# A nanobody against a putative aspartyl protease from Mucilaginibacter

The starting design is a 118-residue nanobody that meets its target, a putative aspartyl protease from Mucilaginibacter, with all three CDR loops and part of its framework.

Target sequence: MSYNLKVLTNGLVICEISVVNPGTGKTATCNALIDTGAEITLLCPSVFDELEFNDNQLAEGGTSSLDGDGKSKVAIVDMKLPSTNWTSFRTLVYRKDISKRVEYDAIIGVNILRNYQFVYHGAKKTAWLDEV

Starting nanobody: QVQLVESGGGLVQAGGSLRLSCAASGSISGIDGTGWYRQAPGKQRDFLAVIDALGNTYYADSVKGRFTISRDNAKNTAYLQMNSLKVEDTAVYYCAAIVVGRPGLEYWGQGTQVTVSS

The predicted pose of the binder on its target:
């Protein structure tokens, strides 16, 4: 199964994602950067906060890899790519500031990507994820 | 698929300590994080702590400073050290493994009862 991704003119690879608070069903949709240089999956504060997590769904901490800013919040979400036939999957997401402008408000890291074959054909402006 | 087995629950007096273990077996590649939850009768399941694939730890405010999550990767086992236990910590404690993949799943252990008496 192949899951087509969008390659922007500047070469960045993005996809639309849907993120769901599993306790309430509250949903947020945004674009995510496919980033093989990121070890974890991030949501910008506006998207994370739109999910309206209760205190019983949140944890804080995590200093060594995230610069120890003390504002690192983590939650578990259901995530899917609405423009594909991906089934939803459950993952950890981290609340973290990302680039202020732009084509994306989330980053999909290798914690997700390592489970797929990621193909990037920059000259053709095509990219996709395959089941291995 | 992943199998999780919790152990270490039991009866303890308030102020006491317990250490819970969560042993993982089966297809353990792709575990993105291991967490602990608890549920008291008639209440929502509470997220308590998680250790991610990088080894970073995160805690709910209700247990921060009292509970410590850790992991031994060689044994595929996560631990929850619970100190300064209170009667309100009485609950069934569950470990969970977050497995990202196709299909991505969250696996749960059977739960272990922790009862804190005054």
């Amino acid at each position: 199964m192949s899951y087509n991704l969008k390659v922007l003119t500047n070469g960045l690879v993005i996809c639309e994602i849907s993120v769901v608070n599993p306790g309430t069903g509250k949903t947020a949709t945004c674009n995510a950067l496919i980033d093989t240089g990121a070890e974890i999956t991030l949501l910008c504060p506006s998207v994370f906060d739109e999910l309206e997590f209760n205190d019983n769904q949140l944890a804080e901490g995590g200093t060594s890899s995230l610069d120890g800013d003390g504002k690192s919040k983590v939650a578990i979400v259901d995530m899917k790519l609405p423009s594909t036939n991906w089934t939803s999957f459950r993952t950890l997401v981290y609340r973290k500031d990302i680039s202020k402008r732009v084509e994306y408000d989330a980053i999909i890291g290798v914690n997700i990507l390592r489970n797929y074959q990621f193909v990037y054909h920059g000259a053709k402006k095509t990219a996709w994820l395959d089941e291995v | 698929q992943v199998q999780l087995v919790e152990s270490g629950g039991g009866l303890v007096q308030a102020g006491g300590s317990l250490r819970l273990s969560c042993a993982a077996s089966g297809s353990i590649s792709g575990i993105d994080g291991t967490g602990w939850y608890r549920q008291a009768p008639g209440k929502q399941r509470d997220f308590l702590a998680v250790i991610d694939a990088l080894g970073n730890t995160y805690y709910a405010d209700s247990v921060k400073g009292r509970f410590t999550i850790s992991r031994d990767n060689a044994k595929n086992t996560a631990y929850l050290q619970m100190n300064s236990l209170k009667v309100e910590d009485t609950a069934v404690y569950y470990c969970a493994a977050i497995v990202v993949g196709r299909p991505g799943l969250e696996y749960w252990g059977q739960g272990t009862q922790v009862t804190v008496s005054s």

Numbering runs sequentially along each chain, with no antibody scheme. All structures and binding outcomes here are computed, and none has been measured.

Nanobody Phe47 and Tyr59 form backbone hydrogen bonds with target Asn56 and Glu60, while Tyr58 of CDR2 lies on the neighbouring strands. CDR1 reaches the target's helical Asn111 and Arg114, and CDR3 lies over the strand bearing Phe89, Arg90 and Thr91. Each round alters the template, meaning the best design so far, and is judged against it.

## 1. Y58R

Nanobody Tyr58 packs against target Ala59 through Gly62, Ser72, Val74 and Tyr94. What happens when it becomes arginine?

Predicted binding is far weaker, and the swap is dropped. No reliable pose emerges. A flexible, charged chain probably cannot cover this surface as a flat ring does.

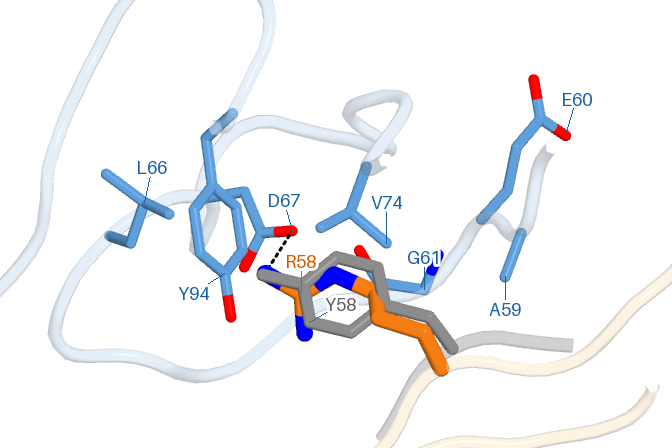
Y58R near target Glu60, Val74 and Tyr94, with the old side chain gray, the new one orange and target residues blue. In every panel, a dashed line is a polar contact in that particular model; a bond that most other predictions lack is treated as absent in the text.

## 2. Y58Q and V99A

How does neutral glutamine fare on that same patch, together with alanine for CDR3 Val99, which only grazes target Arg90?

The pair is predicted to bind much worse, so the template stands. Again the pose is uncertain. Losing the ring is a plausible cause, though the two swaps cannot be separated.

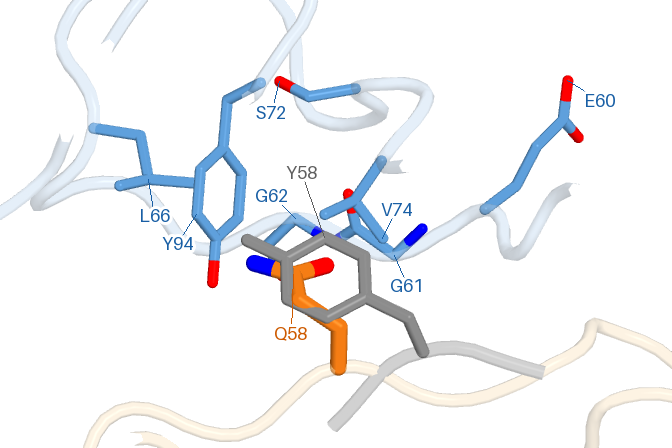
Y58Q with target Glu60, Val74 and Tyr94.

## 3. L105E

Leu105 in CDR3 has no lasting contact with the target. Does glutamate there make a difference?

Predicted binding is stronger, and this becomes the template. Glu105 makes no lasting contact either, but nanobody Pro103 settles against target Ser88, while nanobody Arg102 stops packing on target Glu131. The effect may be indirect, through the loop's shape.

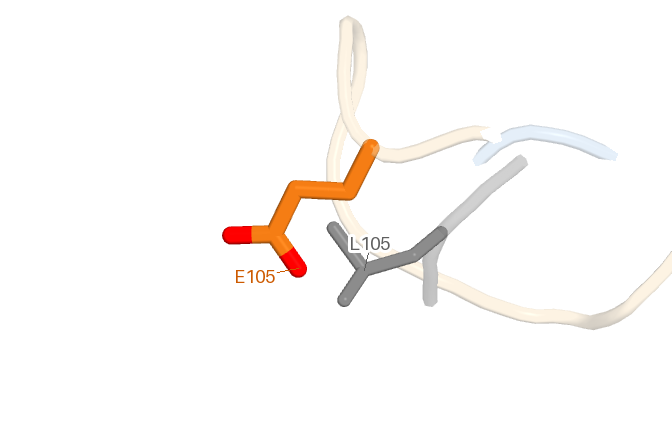
L105E, with no target residue close enough to draw.

## 4. R102P

Arg102 of CDR3 now just brushes target Ser88 and Phe89. What does proline do in its place?

The swap is predicted to be helpful and is kept. Pro102 itself hardly meets Ser88, but its neighbour Pro103 moves from there onto target Phe89. In CDR1, Gly30 takes over from Ile31 the backbone hydrogen bond to target Arg114. Proline restricts the backbone and may hold CDR3 in a suitable shape.

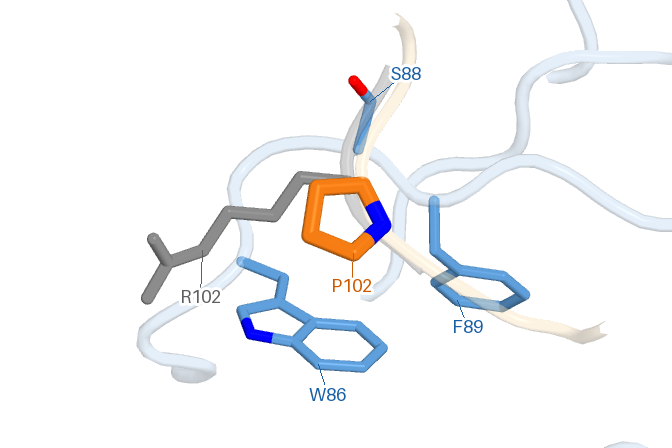
R102P beside target Trp86, Ser88 and Phe89.

## 5. D52P and T57N

In CDR2, Asp52 hydrogen-bonds to and packs on target Tyr94, while Thr57 skims target Gly61 and Gly62. How do proline and asparagine compare?

They are far inferior by the score, and neither is retained. The pose shifts, Pro52 rests on target Leu92, and Asn57 remains peripheral. Proline cannot reproduce aspartate's hydrogen bond, which may account for part of the loss.

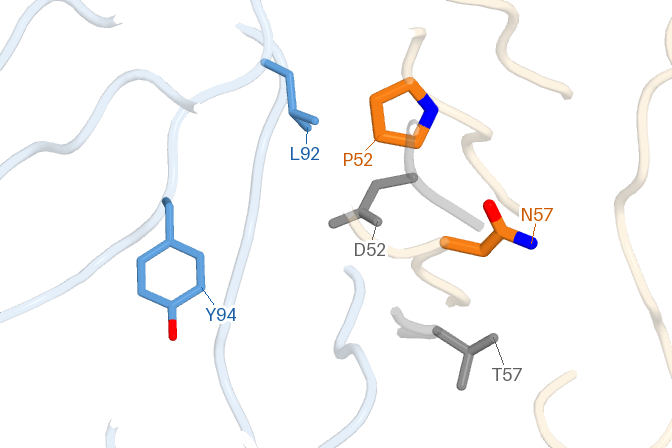
D52P and T57N with target Leu92 and Tyr94.

## 6. G101W

The template's Gly101, in CDR3, forms a hydrogen bond with target Arg90, backbone to backbone. What follows from putting tryptophan here?

The variant is predicted to bind worse and is set aside. Trp101 reaches target Asn115 and Glu131, but the Arg90 bond disappears and nanobody Pro103 leaves target Asp78. The added packing apparently fails to repay the disturbance to the loop.

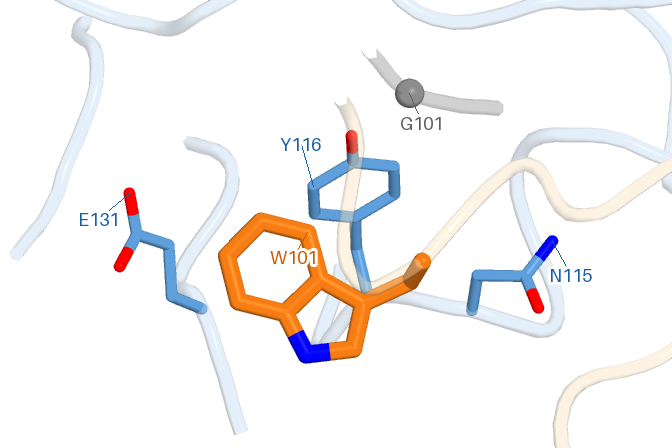
G101W near target Asn115, Tyr116 and Glu131, with the old binder laid onto the new pose.

## 7. L54V and P103D

CDR2 Leu54 leans on target Glu39, and CDR3 Pro103 on target Asp78 and Phe89. What about valine and aspartate, respectively?

Predicted binding is much weaker, leaving the template unchanged. The shorter Val54 scarcely reaches Glu39, Asp103 only grazes target Thr87 and Phe89, and nanobody Gly101 loses its backbone bond. Either swap could be responsible, since both give up packing.

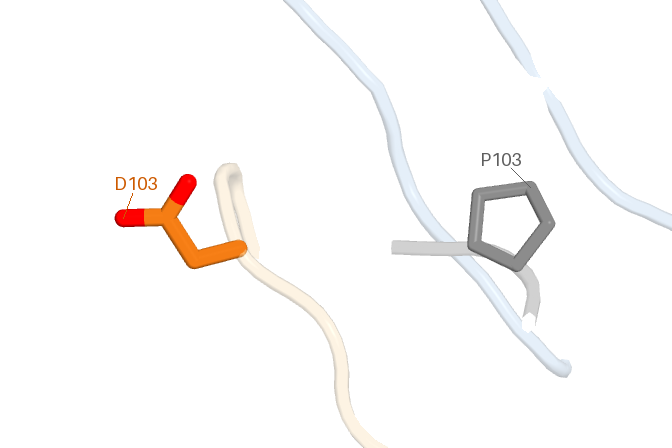
P103D, with the old binder laid onto the new pose and no target residue near enough to draw.

## 8. Y58K

Nanobody Tyr58 still covers the patch that includes target Glu60, Val74 and Tyr94. How does lysine do beside that glutamate?

It is predicted to be very harmful and is discarded. As with arginine, no dependable pose is found. A nearby opposite charge seems a poor substitute for broad ring packing.

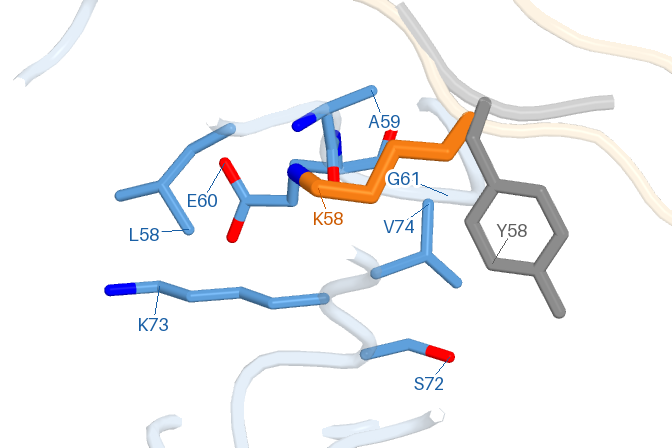
Y58K laid onto the earlier design's pose, near target Glu60, Ser72 and Val74.

## 9. Y59Q

Tyr59 of CDR2 binds target Glu60 through their backbones. Does it matter if the side chain becomes glutamine?

Predicted binding is weaker, so tyrosine stays. The Glu60 bond survives, yet nanobody Asp32 loses its salt bridge to target Arg114, and Gly101 its bond to target Arg90. Local contacts do not explain this, although the ring might support the nanobody's own structure.

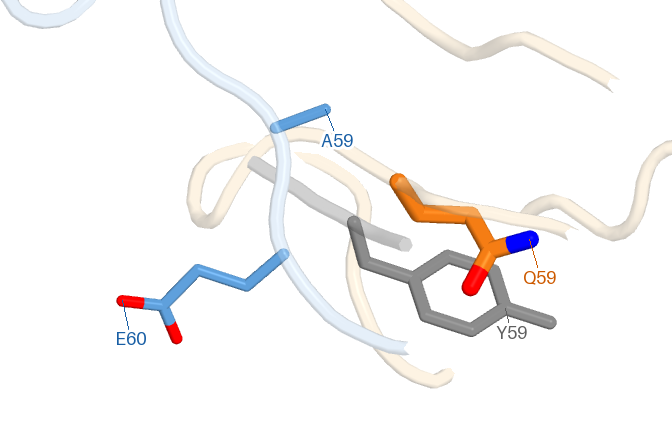
Y59Q next to target Ala59 and Glu60.

## 10. P103Y

Nanobody Pro103 sits against target Asp78 and Phe89. What does tyrosine bring to this spot?

The design is predicted to bind far worse and is not adopted. The pose moves, Tyr103 makes only glancing contact with target Thr87 and Phe89, and nanobody Val100 comes off Phe89. Proline's compact shape and constrained backbone probably count for more than added surface.

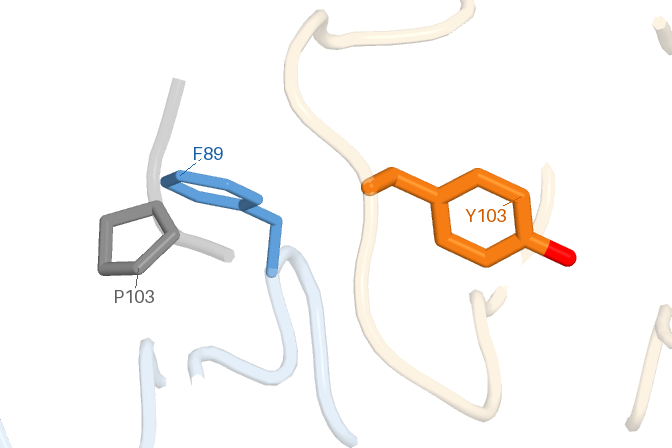
P103Y with target Phe89, the old binder laid onto the new pose.

## 11. Y58F and Y59F

In CDR2, Tyr58 covers the patch around target Val74 and Tyr94, and Tyr59 pairs with target Glu60. What if both lose their hydroxyls?

The result is superior by the score and becomes the template. Phe58 keeps most of the packing, exchanging target Ser72 for Thr63, and Phe59 preserves the backbone bond. A less polar ring may be easier to bury, but neither swap can be credited alone.

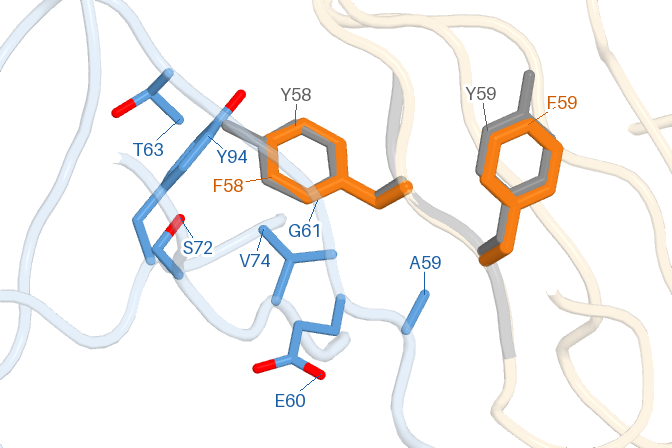
Y58F and Y59F with target Glu60, Thr63, Val74 and Tyr94.

## 12. P103R

Nanobody Pro103 remains against target Asp78 and Phe89. How does arginine fare near that aspartate?

The swap is predicted to be harmful, and proline is retained. Arg103 finds no stable partner, and nanobody Gly101 lets go of target Arg90. This again suggests that proline helps position the loop.

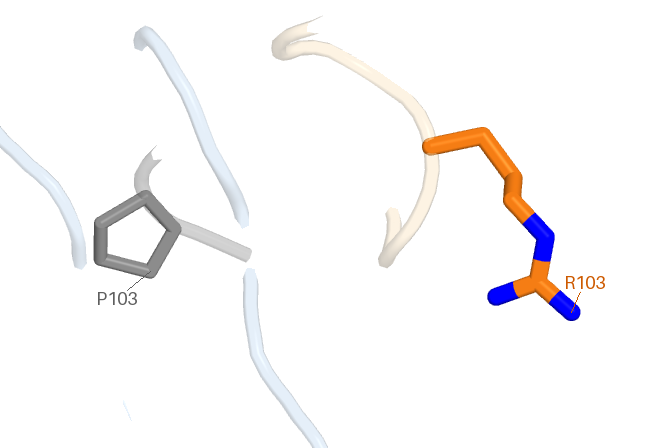
P103R, the old binder laid onto the new pose, with no target residue within drawing range.

## 13. F58H and P102Q

Nanobody Phe58 spans target Ala59 through Gly61, Thr63, Val74 and Tyr94, while Pro102 lightly touches target Ser88. What do histidine and glutamine make of these positions?

Predicted binding is far weaker, and both swaps are dropped. His58 gains a hydrogen bond to Tyr94 but gives up Ala59 and Thr63. Gln102 stays marginal, and nanobody Gly101 loses its backbone bond. A smaller, more polar ring and a looser CDR3 could each contribute.

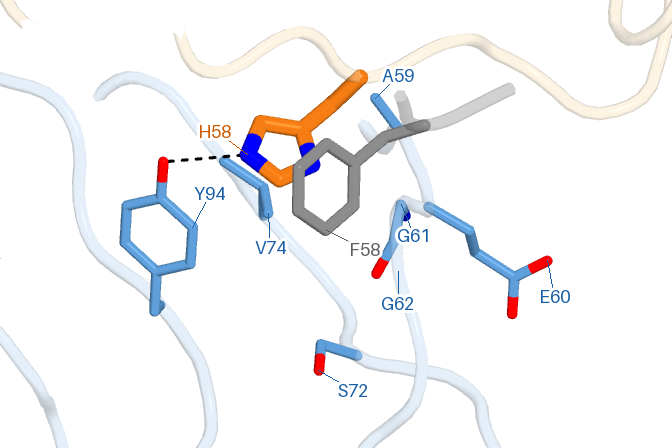
F58H among target Ala59, Glu60, Val74 and Tyr94.

## 14. V50T and P103A

Val50 of CDR2 just reaches target Val74, and nanobody Pro103 rests on target Asp78 and Phe89. How do threonine and alanine perform?

Together they are much inferior by the score, so the template holds. In a shifted pose, Thr50 packs on target Leu92 while Ala103 has no lasting contact. Small size alone seems not to replace proline, though V50T may share the blame.

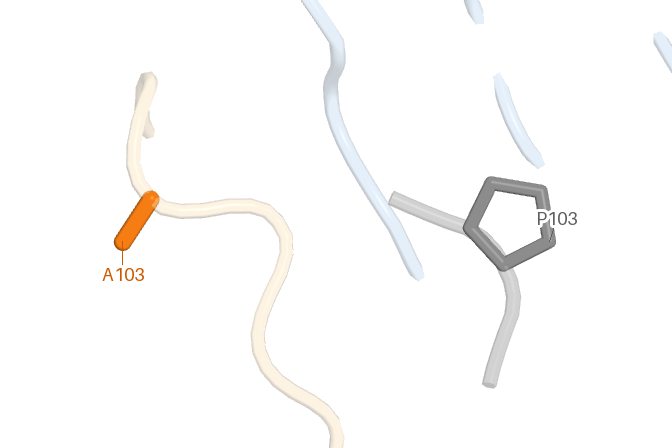
P103A, with the old binder laid onto the new pose and no target residue close enough to show.

## 15. D52V and P103M

Nanobody Asp52 hydrogen-bonds to target Tyr94, and Pro103 packs on target Asp78 and Phe89. What happens with hydrophobic valine and methionine?

The pair is predicted to bind far worse and is left behind. The pose changes, with Val52 barely meeting target Leu92 and Met103 only brushing Phe89. Losing the hydrogen bond, the proline's constraint, or both could explain it.

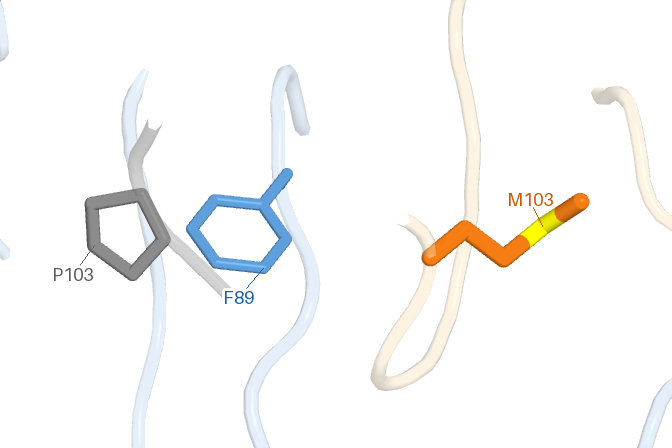
P103M beside target Phe89, with the old binder laid onto the new pose.

## What this target wants

The best design comes from round 11 and carries Y58F, Y59F, R102P and L105E. Its modelled interface is confident, and its predicted binding is far stronger than that of the start.

Final nanobody: QVQLVESGGGLVQAGGSLRLSCAASGSISGIDGTGWYRQAPGKQRDFLAVIDALGNTFFADSVKGRFTISRDNAKNTAYLQMNSLKVEDTAVYYCAAIVVGPPGEEYWGQGTQVTVSS

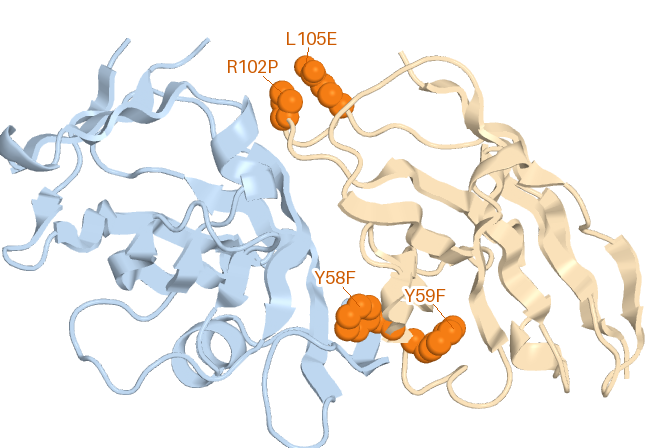
The final complex, with the target pale blue, the binder pale orange and side chains that differ from the start as orange spheres.

The predictions favor a large, mostly nonpolar ring at nanobody position 58, over target Val74 and Tyr94, and another aromatic at 59. Backbone bonds from nanobody Phe47 and Phe59 to target Asn56 and Glu60 flank this patch. Nanobody Asp52 supplies a hydrogen bond to Tyr94, though it is only ever replaced alongside another swap.

In CDR3, they favor glycine at 101 for backbone pairing with target Arg90, prolines at 102 and 103, and glutamate over leucine at 105. Hydrophobic Ile98 and Val100 cover target Ile76, Phe89 and Ile112, while nanobody Asp32 and Glu106 form salt bridges with target Arg114 and Arg90. These four binder positions are never varied.

The predictions argue against charged or polar replacements for the ring at 58, glutamine at 59, bulk at 101, and giving up Pro103.